Designing a minibinder against ferric uptake regulation protein

The starting design is a 92-residue helical minibinder that lies across the ferric uptake regulation protein from Bacillota. All structures and outcomes here are in silico predictions, and none has been measured.

Target sequence: MEAALDKFHKYLKEKGLKLTSERKVILKKVFSIHDHFDAEDLLFMLKKEGKEVSRASVYRTLNLLVDSNMVEKVDFGEGKAYYEHVFGHYHHDHLVCLDCGTVVQFEDPVIEKRQEEICKEHDFRLDYHTLNIFGRCRECRKEDNEDASTS

Starting design: SEDELKKERLEVFEELVNSKGKIMSDPNAPPMQKVMALRTLAAAYLYAKLEGDKKMLKQAEDAIEKYMNPEDKKKLFKRVRKLKREVDKELQ

The two are predicted to dock like this:
């Protein structure tokens, strides 16, 4: 946490900005989250803890954190922005349970290499990708399927 | 003040649950946005329930009733049960 505060403070100083109490509170909260979140999620998480932060400060500080490379902006291929700090896993690929909302993040070097090969075969520059596999997790499948060992 | 913070917390919560409910009810909403809305709404509902905050719980219940069909409610409460088990495990 101290390293993140120092890095952000240095970035803000270079931009002629100050590490205000609001910006410090927002930074600390962002780095405590070990999942993806959008700005509305973050605002409520701060408000439920009694933090006095404005919606505008949340959006502005998130943008500063993205610009400083301390937070990664993720859109899952759907155009809506979600965020994750750099100490989290950055993954383009997800298994998504449509029944319970479980999300499994993964990366696979074979998939990555094959995507590069396909791009090369078509003279296409690979900038980024997303891969979402929608289905049902084991727990949800068990709830709907009875077998002799678990019923 | 305590009263102003409490009022603002309720307003932010109400905006959150309604925003996510609208996504759940939108037939054109992309699948991942619906999944993320489901996750947030379930967490919000569980939070209101565990805090014993009757106003927040009513806000969440009103949004669920207004925006979610029976199949989506089933998914929501599957998620709520999963989150509840995780919370109970952490308390041990």
């Amino acid at each position: 946490m101290e390293a993140a505060l120092d890095k952000f403070h240095k970035y803000l100083k270079e931009k002629g900005l100050k590490l205000t109490s609001e910006r410090k509170v927002i930074l600390k909260k962002v780095f405590s989250i070990h999942d993806h979140f959008d700005a509305e999620d973050l605002l409520f998480m701060l408000k439920k803890e009694g933090k006095e932060v404005s919606r505008a400060s949340v959006y502005r500080t998130l943008n500063l954190l993205v610009d400083s490379n301390m937070v990664e902006k993720v859109d899952f291929g759907e155009g809506k922005a979600y965020y994750e700090h750099v100490f989290g896993h950055y993954h383009h690929d997800h298994l998504v349970c449509l029944d319970c909302g479980t999300v499994v993040q993964f990366e696979d070097p074979v998939i990555e290499k094959r995507q590069e090969e396909i791009c090369k075969e078509h003279d296409f520059r690979l900038d980024y990708h997303t891969l979402n596999i929608f289905g049902r997790c084991r727990e949800c499948r068990k709830e709907d399927n009875e077998d002799a060992s678990t019923s | 003040s305590e009263d102003e913070l409490k009022k603002e917390r309720l307003e932010v919560f109400e905006e959150l649950v309604n925003s996510k409910g609208k996504i759940m009810s939108d037939p054109n909403a992309p699948p991942m946005q619906k999944v993320m809305a489901l996750r947030t709404l379930a967490a919000a509902y569980l939070y209101a329930k565990l805090e014993g905050d009757k106003k927040m719980l009513k806000q969440a219940e009103d949004a669920i009733e207004k925006y979610m069909n029976p199949e989506d409610k089933k998914k929501l409460f599957k998620r709520v049960r999963k989150l509840k088990r995780e919370v109970d495990k952490e308390l041990q």

Binder helix 1 runs along a helical patch of the target, with V12, F13 and L16 gathered around target F44 and charged side chains reaching target D38, E40, K47 and R55. Helix 2 meets the target's strands and the loop containing E78, while its R39 forms a salt bridge with target D35. Helix 4 presents lysines and arginines to the region around target D99, C100 and E139. Each variant is built on the incumbent, the best design so far, and compared with it.

1. R9M/T40S is predicted to bind better. In helix 1, R9 lies against target K47 and K48, whereas M9 touches F44 and K47. Methionine plausibly suits this spot because it covers the aromatic ring without bringing positive charge near the lysines. In helix 2, S40 preserves the threonine's hydrogen bond to target D41. The gain belongs to the pair, and both changes enter the incumbent.

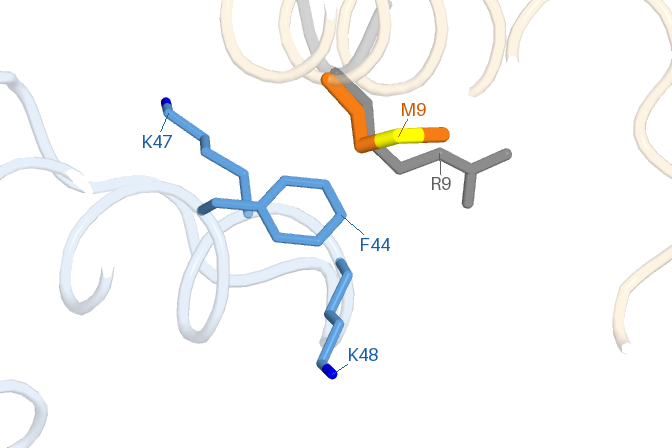
R9M beside target F44, K47 and K48, with the old side chain in gray, the new one in orange and target residues in blue. In every panel, a dashed line is a polar contact in that particular model; the text follows the consensus of the predictions, so the two can differ.

2. With E15K/L16P, predicted binding is much weaker. These helix 1 changes remove E15's salt bridge to target R55 and L16's contact with target F44, and neither replacement finds a lasting partner. Lysine has the wrong charge for R55, and proline tends to disrupt a helix, which may explain why binder L5, M9 and V12 also lose contacts. The incumbent stays.

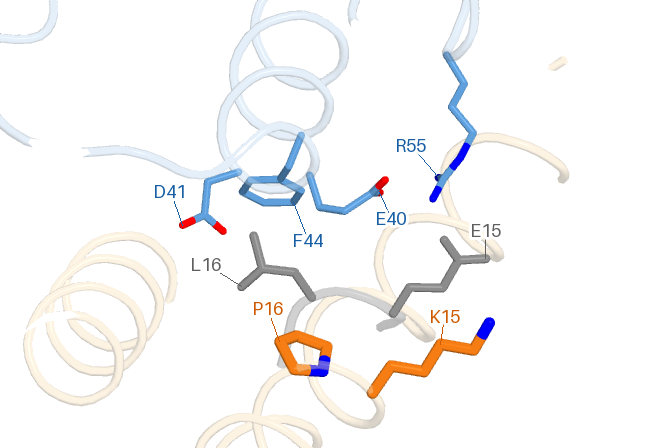
L16P and E15K with target E40, D41, F44 and R55.

3. K78H/R79A, in helix 4, comes out behind in the prediction. K78 forms salt bridges with target D99 and D144; H78 instead rests against E139 and hydrogen-bonds to D147. A79 still touches target C100, as the arginine does. A mostly neutral histidine is probably a poor substitute for lysine among so many acidic groups. Neither change is kept.

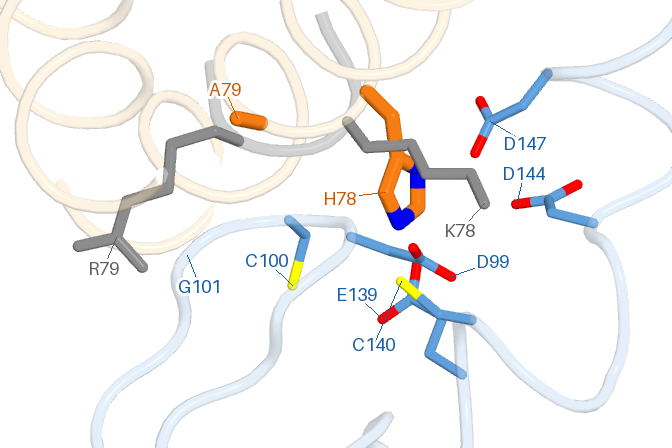
K78H and R79A near target D99, C100, E139, D144 and D147.

4. P30R/V35N is expected to reduce affinity. In the loop before helix 2, residue 30 moves from target E78 to F76. Within that helix, N35 still meets target V96, but sets a polar amide against a nonpolar side chain, a likely cost. Binder S19 also loses its hydrogen bond to target E40. The pair is dropped.

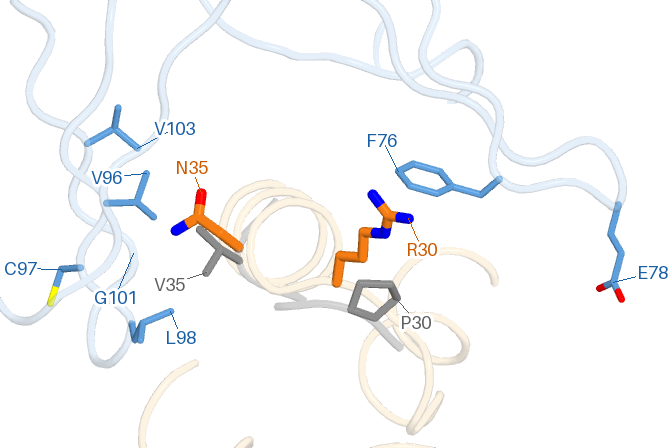
V35N and P30R with target F76, E78, V96 and L98.

5. P30G/Q33N is predicted to stabilize the complex. G30 only grazes target E78, which the proline rests against. In helix 2, N33 retains the glutamine's contacts with target E78 and K80, and adds hydrogen bonds to Y82 and along the E78 backbone. The shorter amide, perhaps helped by a more flexible loop, appears to fit this polar site well. This becomes the incumbent.

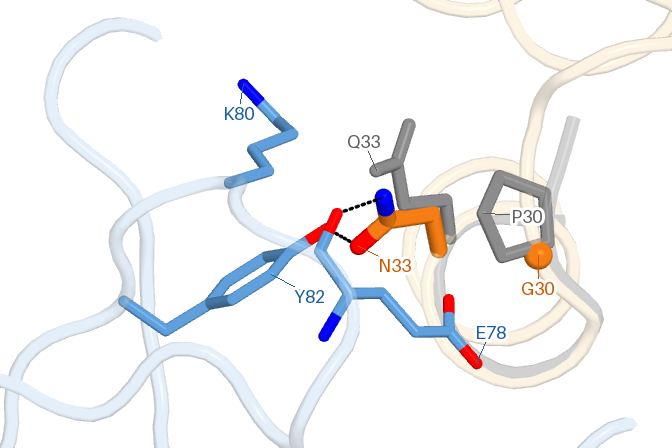
Q33N and P30G next to target E78, K80 and Y82.

6. F13Y/Y47Q leaves predicted binding about the same. Y13 in helix 1 meets target F44 just as phenylalanine does, and Q47 in helix 2 takes over the tyrosine's contacts with F44 and K48. Binder E51 gains a salt bridge to target K48, without a net benefit. The rim of this patch seems to tolerate some polarity, and the incumbent stands.

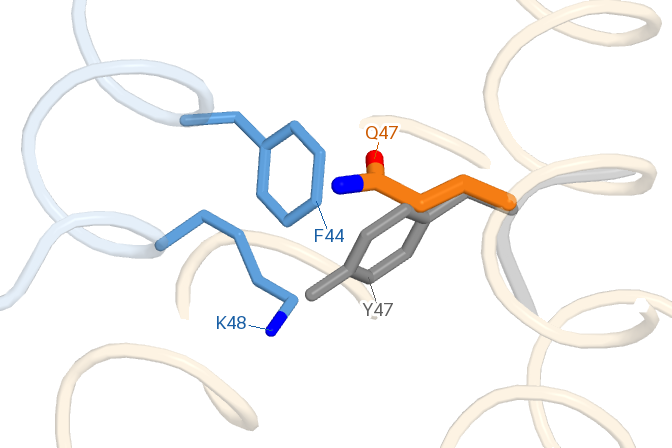
Y47Q beside target F44 and K48.

7. For P31K/M32F, at the start of helix 2, predicted binding is weaker. K31 keeps the proline's contact with target F134, adding L98 and a backbone hydrogen bond to E78. F32 retains methionine's partners, including target F76 and V96, and also reaches Y82, H94 and N132. These broader contacts do not explain the decline; losing a proline that favors the start of a helix is one possibility. Both changes are discarded.

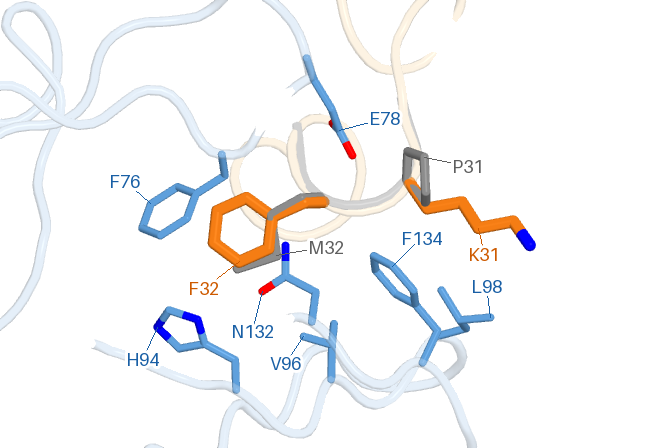
M32F and P31K among target F76, E78, H94, V96, L98, N132 and F134.

8. L5F/K75E makes no clear difference to the prediction. In helix 1, residue 5 shifts from target E52 to G50. In helix 4, E75 gives up the lysine's contacts with target L98 and D99, including a hydrogen bond to the L98 backbone. Binder P31 and V35 now meet L98, which may compensate. The incumbent is retained.

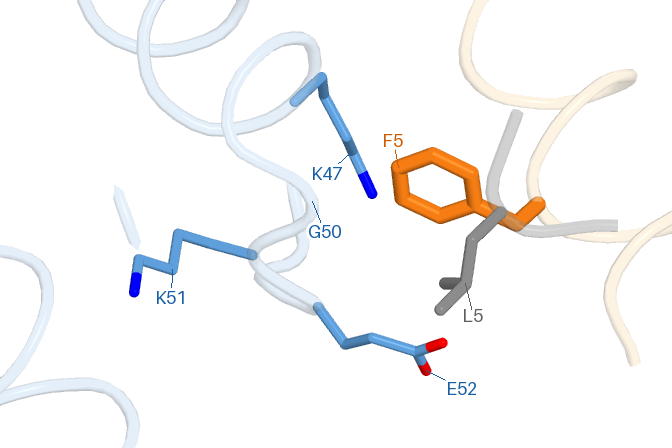
L5F near target K47, G50, K51 and E52.

9. E15Y/P31N is predicted to bind worse. Y15 leans against target E40 and cannot replace the salt bridge to R55. N31 makes the same contacts as K31 in variant 7, and binder N33 loses its hydrogen bond to target Y82. Either change could be responsible, since removing E15 or P31 has accompanied a decline before. Neither goes forward.

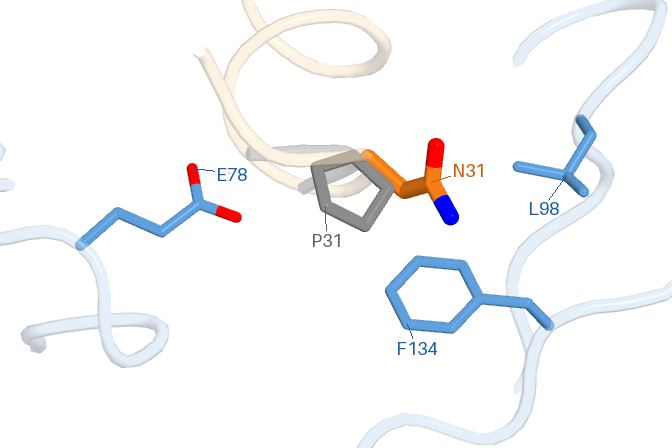
P31N with target E78, L98 and F134.

10. K20Y/G30N falls far behind in the prediction. K20, in helix 1, forms salt bridges with target D38 and D41, while Y20 offers just a hydrogen bond to D38. N30 gains hydrogen bonds to target F76 and E78, but binder M32 loses its own backbone bond to E78. Removing a positive charge from the acidic patch is a likely cost, and the loop may also prefer glycine. The incumbent is unchanged.

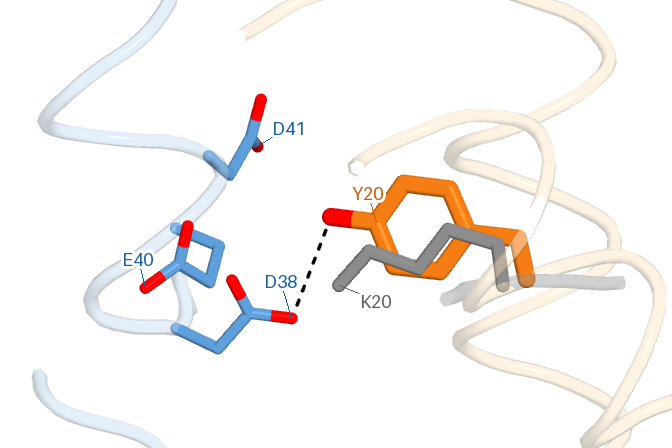
K20Y facing target D38, E40 and D41.

11. L16I/R39E is predicted to destabilize the complex substantially. I16 touches target E40 and F44 as leucine does. E39, however, loses the arginine's salt bridge to target D35, its hydrogen bond to the G101 backbone and its contact with V103. The charge reversal is the more obvious suspect, although the branched isoleucine could contribute. The variant is set aside.

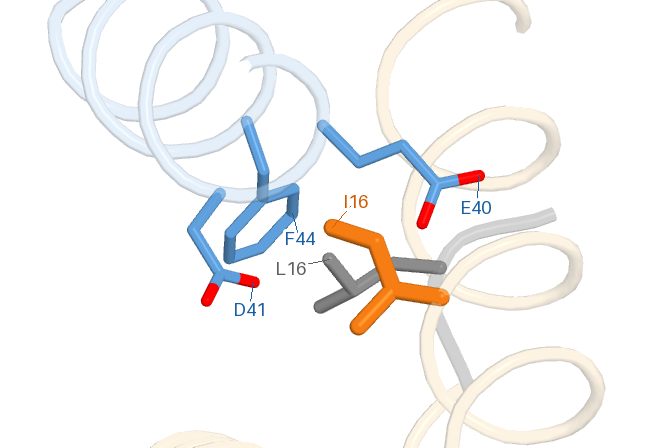
L16I beside target E40, D41 and F44.

12. With M32H/R79D, expected affinity is essentially unchanged. H32 keeps the methionine's contacts with target F76, V96 and E78, trades F134 for Y82 and hydrogen-bonds to H36. D79 loses the contact with target C100. Unless the effects cancel, position 32 can accept a polar ring and R79 contributes little. Neither is adopted.

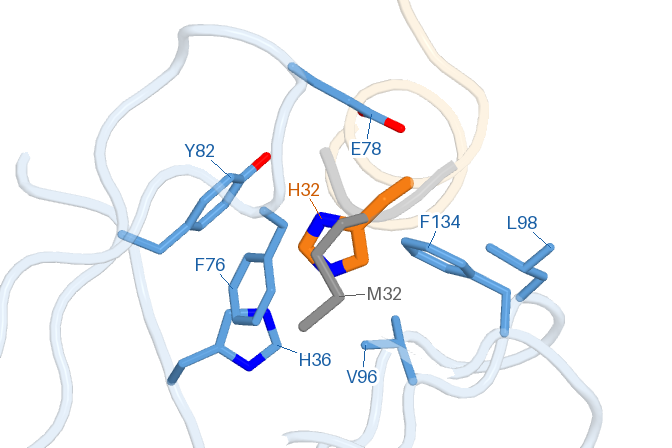
M32H among target H36, F76, E78, Y82, V96 and F134.

13. L5K/L16Y is expected to enhance affinity. Both changes lie in helix 1. K5 stays against target E52 and adds a salt bridge that leucine cannot make. Y16 preserves the contacts with target E40 and F44 while reaching D41 with a hydrogen bond. A ring tipped with a hydroxyl seems well matched to this boundary between aromatic and acidic residues. The pair joins the incumbent, with the credit undivided.

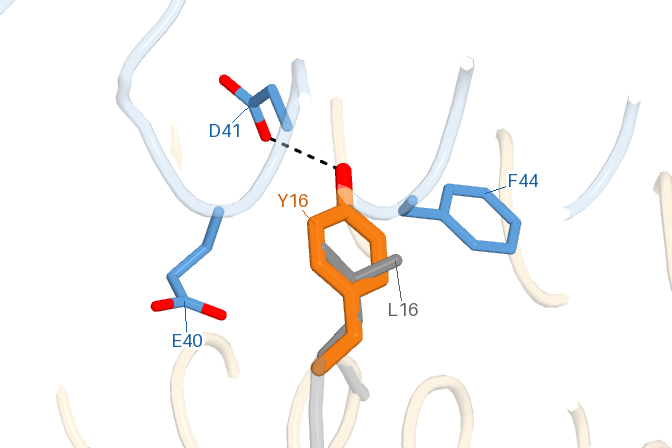
L16Y with target E40, D41 and F44.

14. E8Q/M9W comes out roughly level in the prediction. Q8 loses the salt bridge to target K47, while W9 covers the same target F44, K47 and K48 as methionine. Position 9 apparently has room for a larger nonpolar group, though any benefit could be masked by the lost charge pair. The incumbent holds.

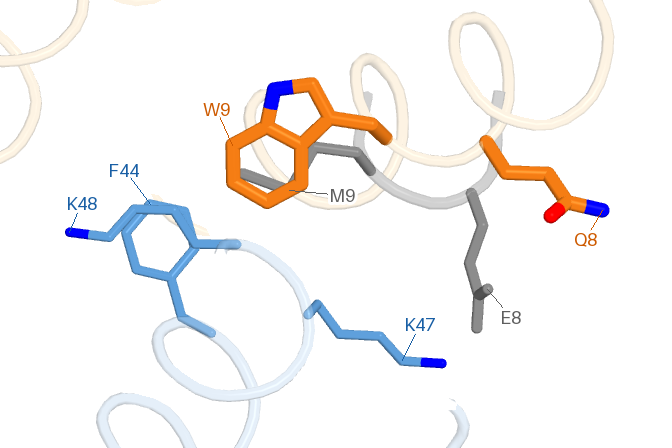
M9W and E8Q near target F44, K47 and K48.

15. Y16R/V35M is predicted to bind much worse. R16 exchanges tyrosine's hydrogen bond to target D41 for a salt bridge and still touches F44, but no longer E40. M35 has the same target neighbors as valine: V96, L98 and G101. Binder M9 and V12 both lose target K47, hinting at a shift in helix 1, but the contacts hardly account for so large a drop. Neither change is carried forward.

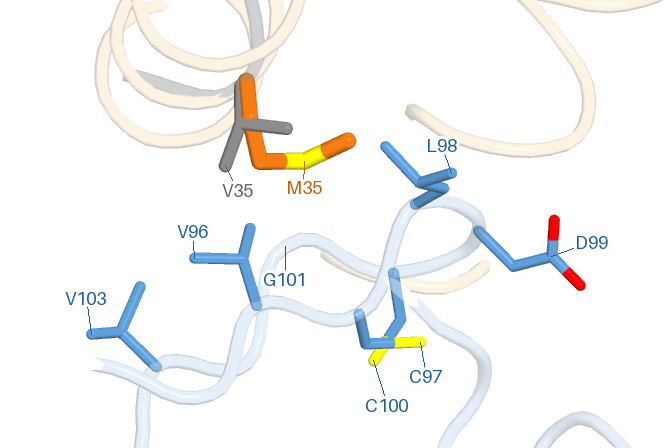
V35M against target V96, L98 and G101.

16. L38V/R39F, in helix 2, weakens predicted binding. L38 only brushes target C100 and G101, and V38 has no stable contact. F39 gives up all of the arginine's interactions with target D35, G101 and V103. Together with variant 11, this suggests that the site wants arginine's charge and hydrogen bonding, although neither variant changes R39 alone. The incumbent remains.

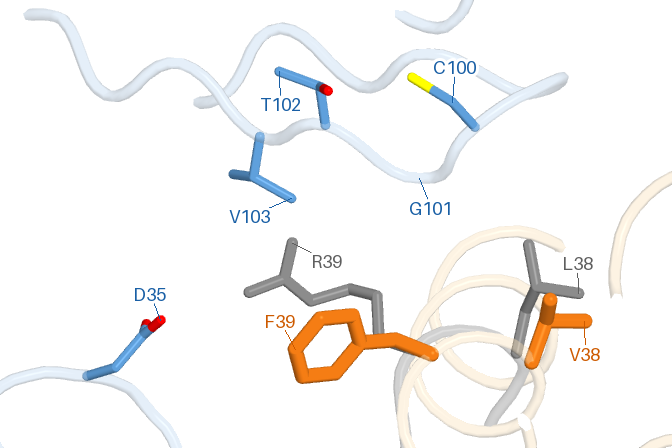
R39F and L38V near target D35, C100, G101 and V103.

The best design overall is variant 13, which carries L5K/R9M/L16Y/P30G/Q33N/T40S. It is predicted to bind much better than the start, with a confidently modelled interface.

Final design: SEDEKKKEMLEVFEEYVNSKGKIMSDPNAGPMNKVMALRSLAAAYLYAKLEGDKKMLKQAEDAIEKYMNPEDKKKLFKRVRKLKREVDKELQ

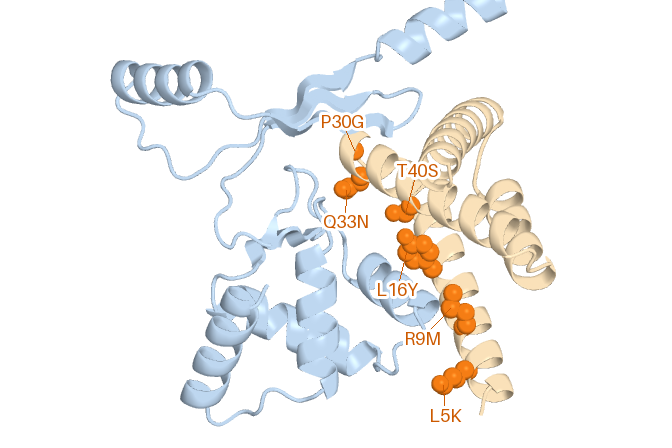
The whole final complex, with the target in pale blue, the binder in pale orange and side chains that differ from the start as orange spheres.

For this target, the predictions favor nonpolar cover around its F44 from binder M9, V12 and F13, with Y16 spanning from that ring to target D41. Complementary charges flank the patch: binder K5 pairs with target E52, E15 with R55, and K20 with D38 and D41. Around the start of helix 2 they favor a flexible G30, P31, a short amide at 33 for target E78 and Y82, and a compact nonpolar V35. Binder R39 appears to anchor target D35 and G101, S40 supplies a hydroxyl to D41, and K78 suits the acidic surface near D144.

Binder positions 8, 13, 47, 75 and 79 look more forgiving. Because all changes come in pairs, individual preferences remain inferences, but the predictions argue against proline or arginine at 16, replacing P31 or V35, and removing the charges at 15, 20, 39 or 78. Extra contacts alone do not reliably bring stronger predicted binding.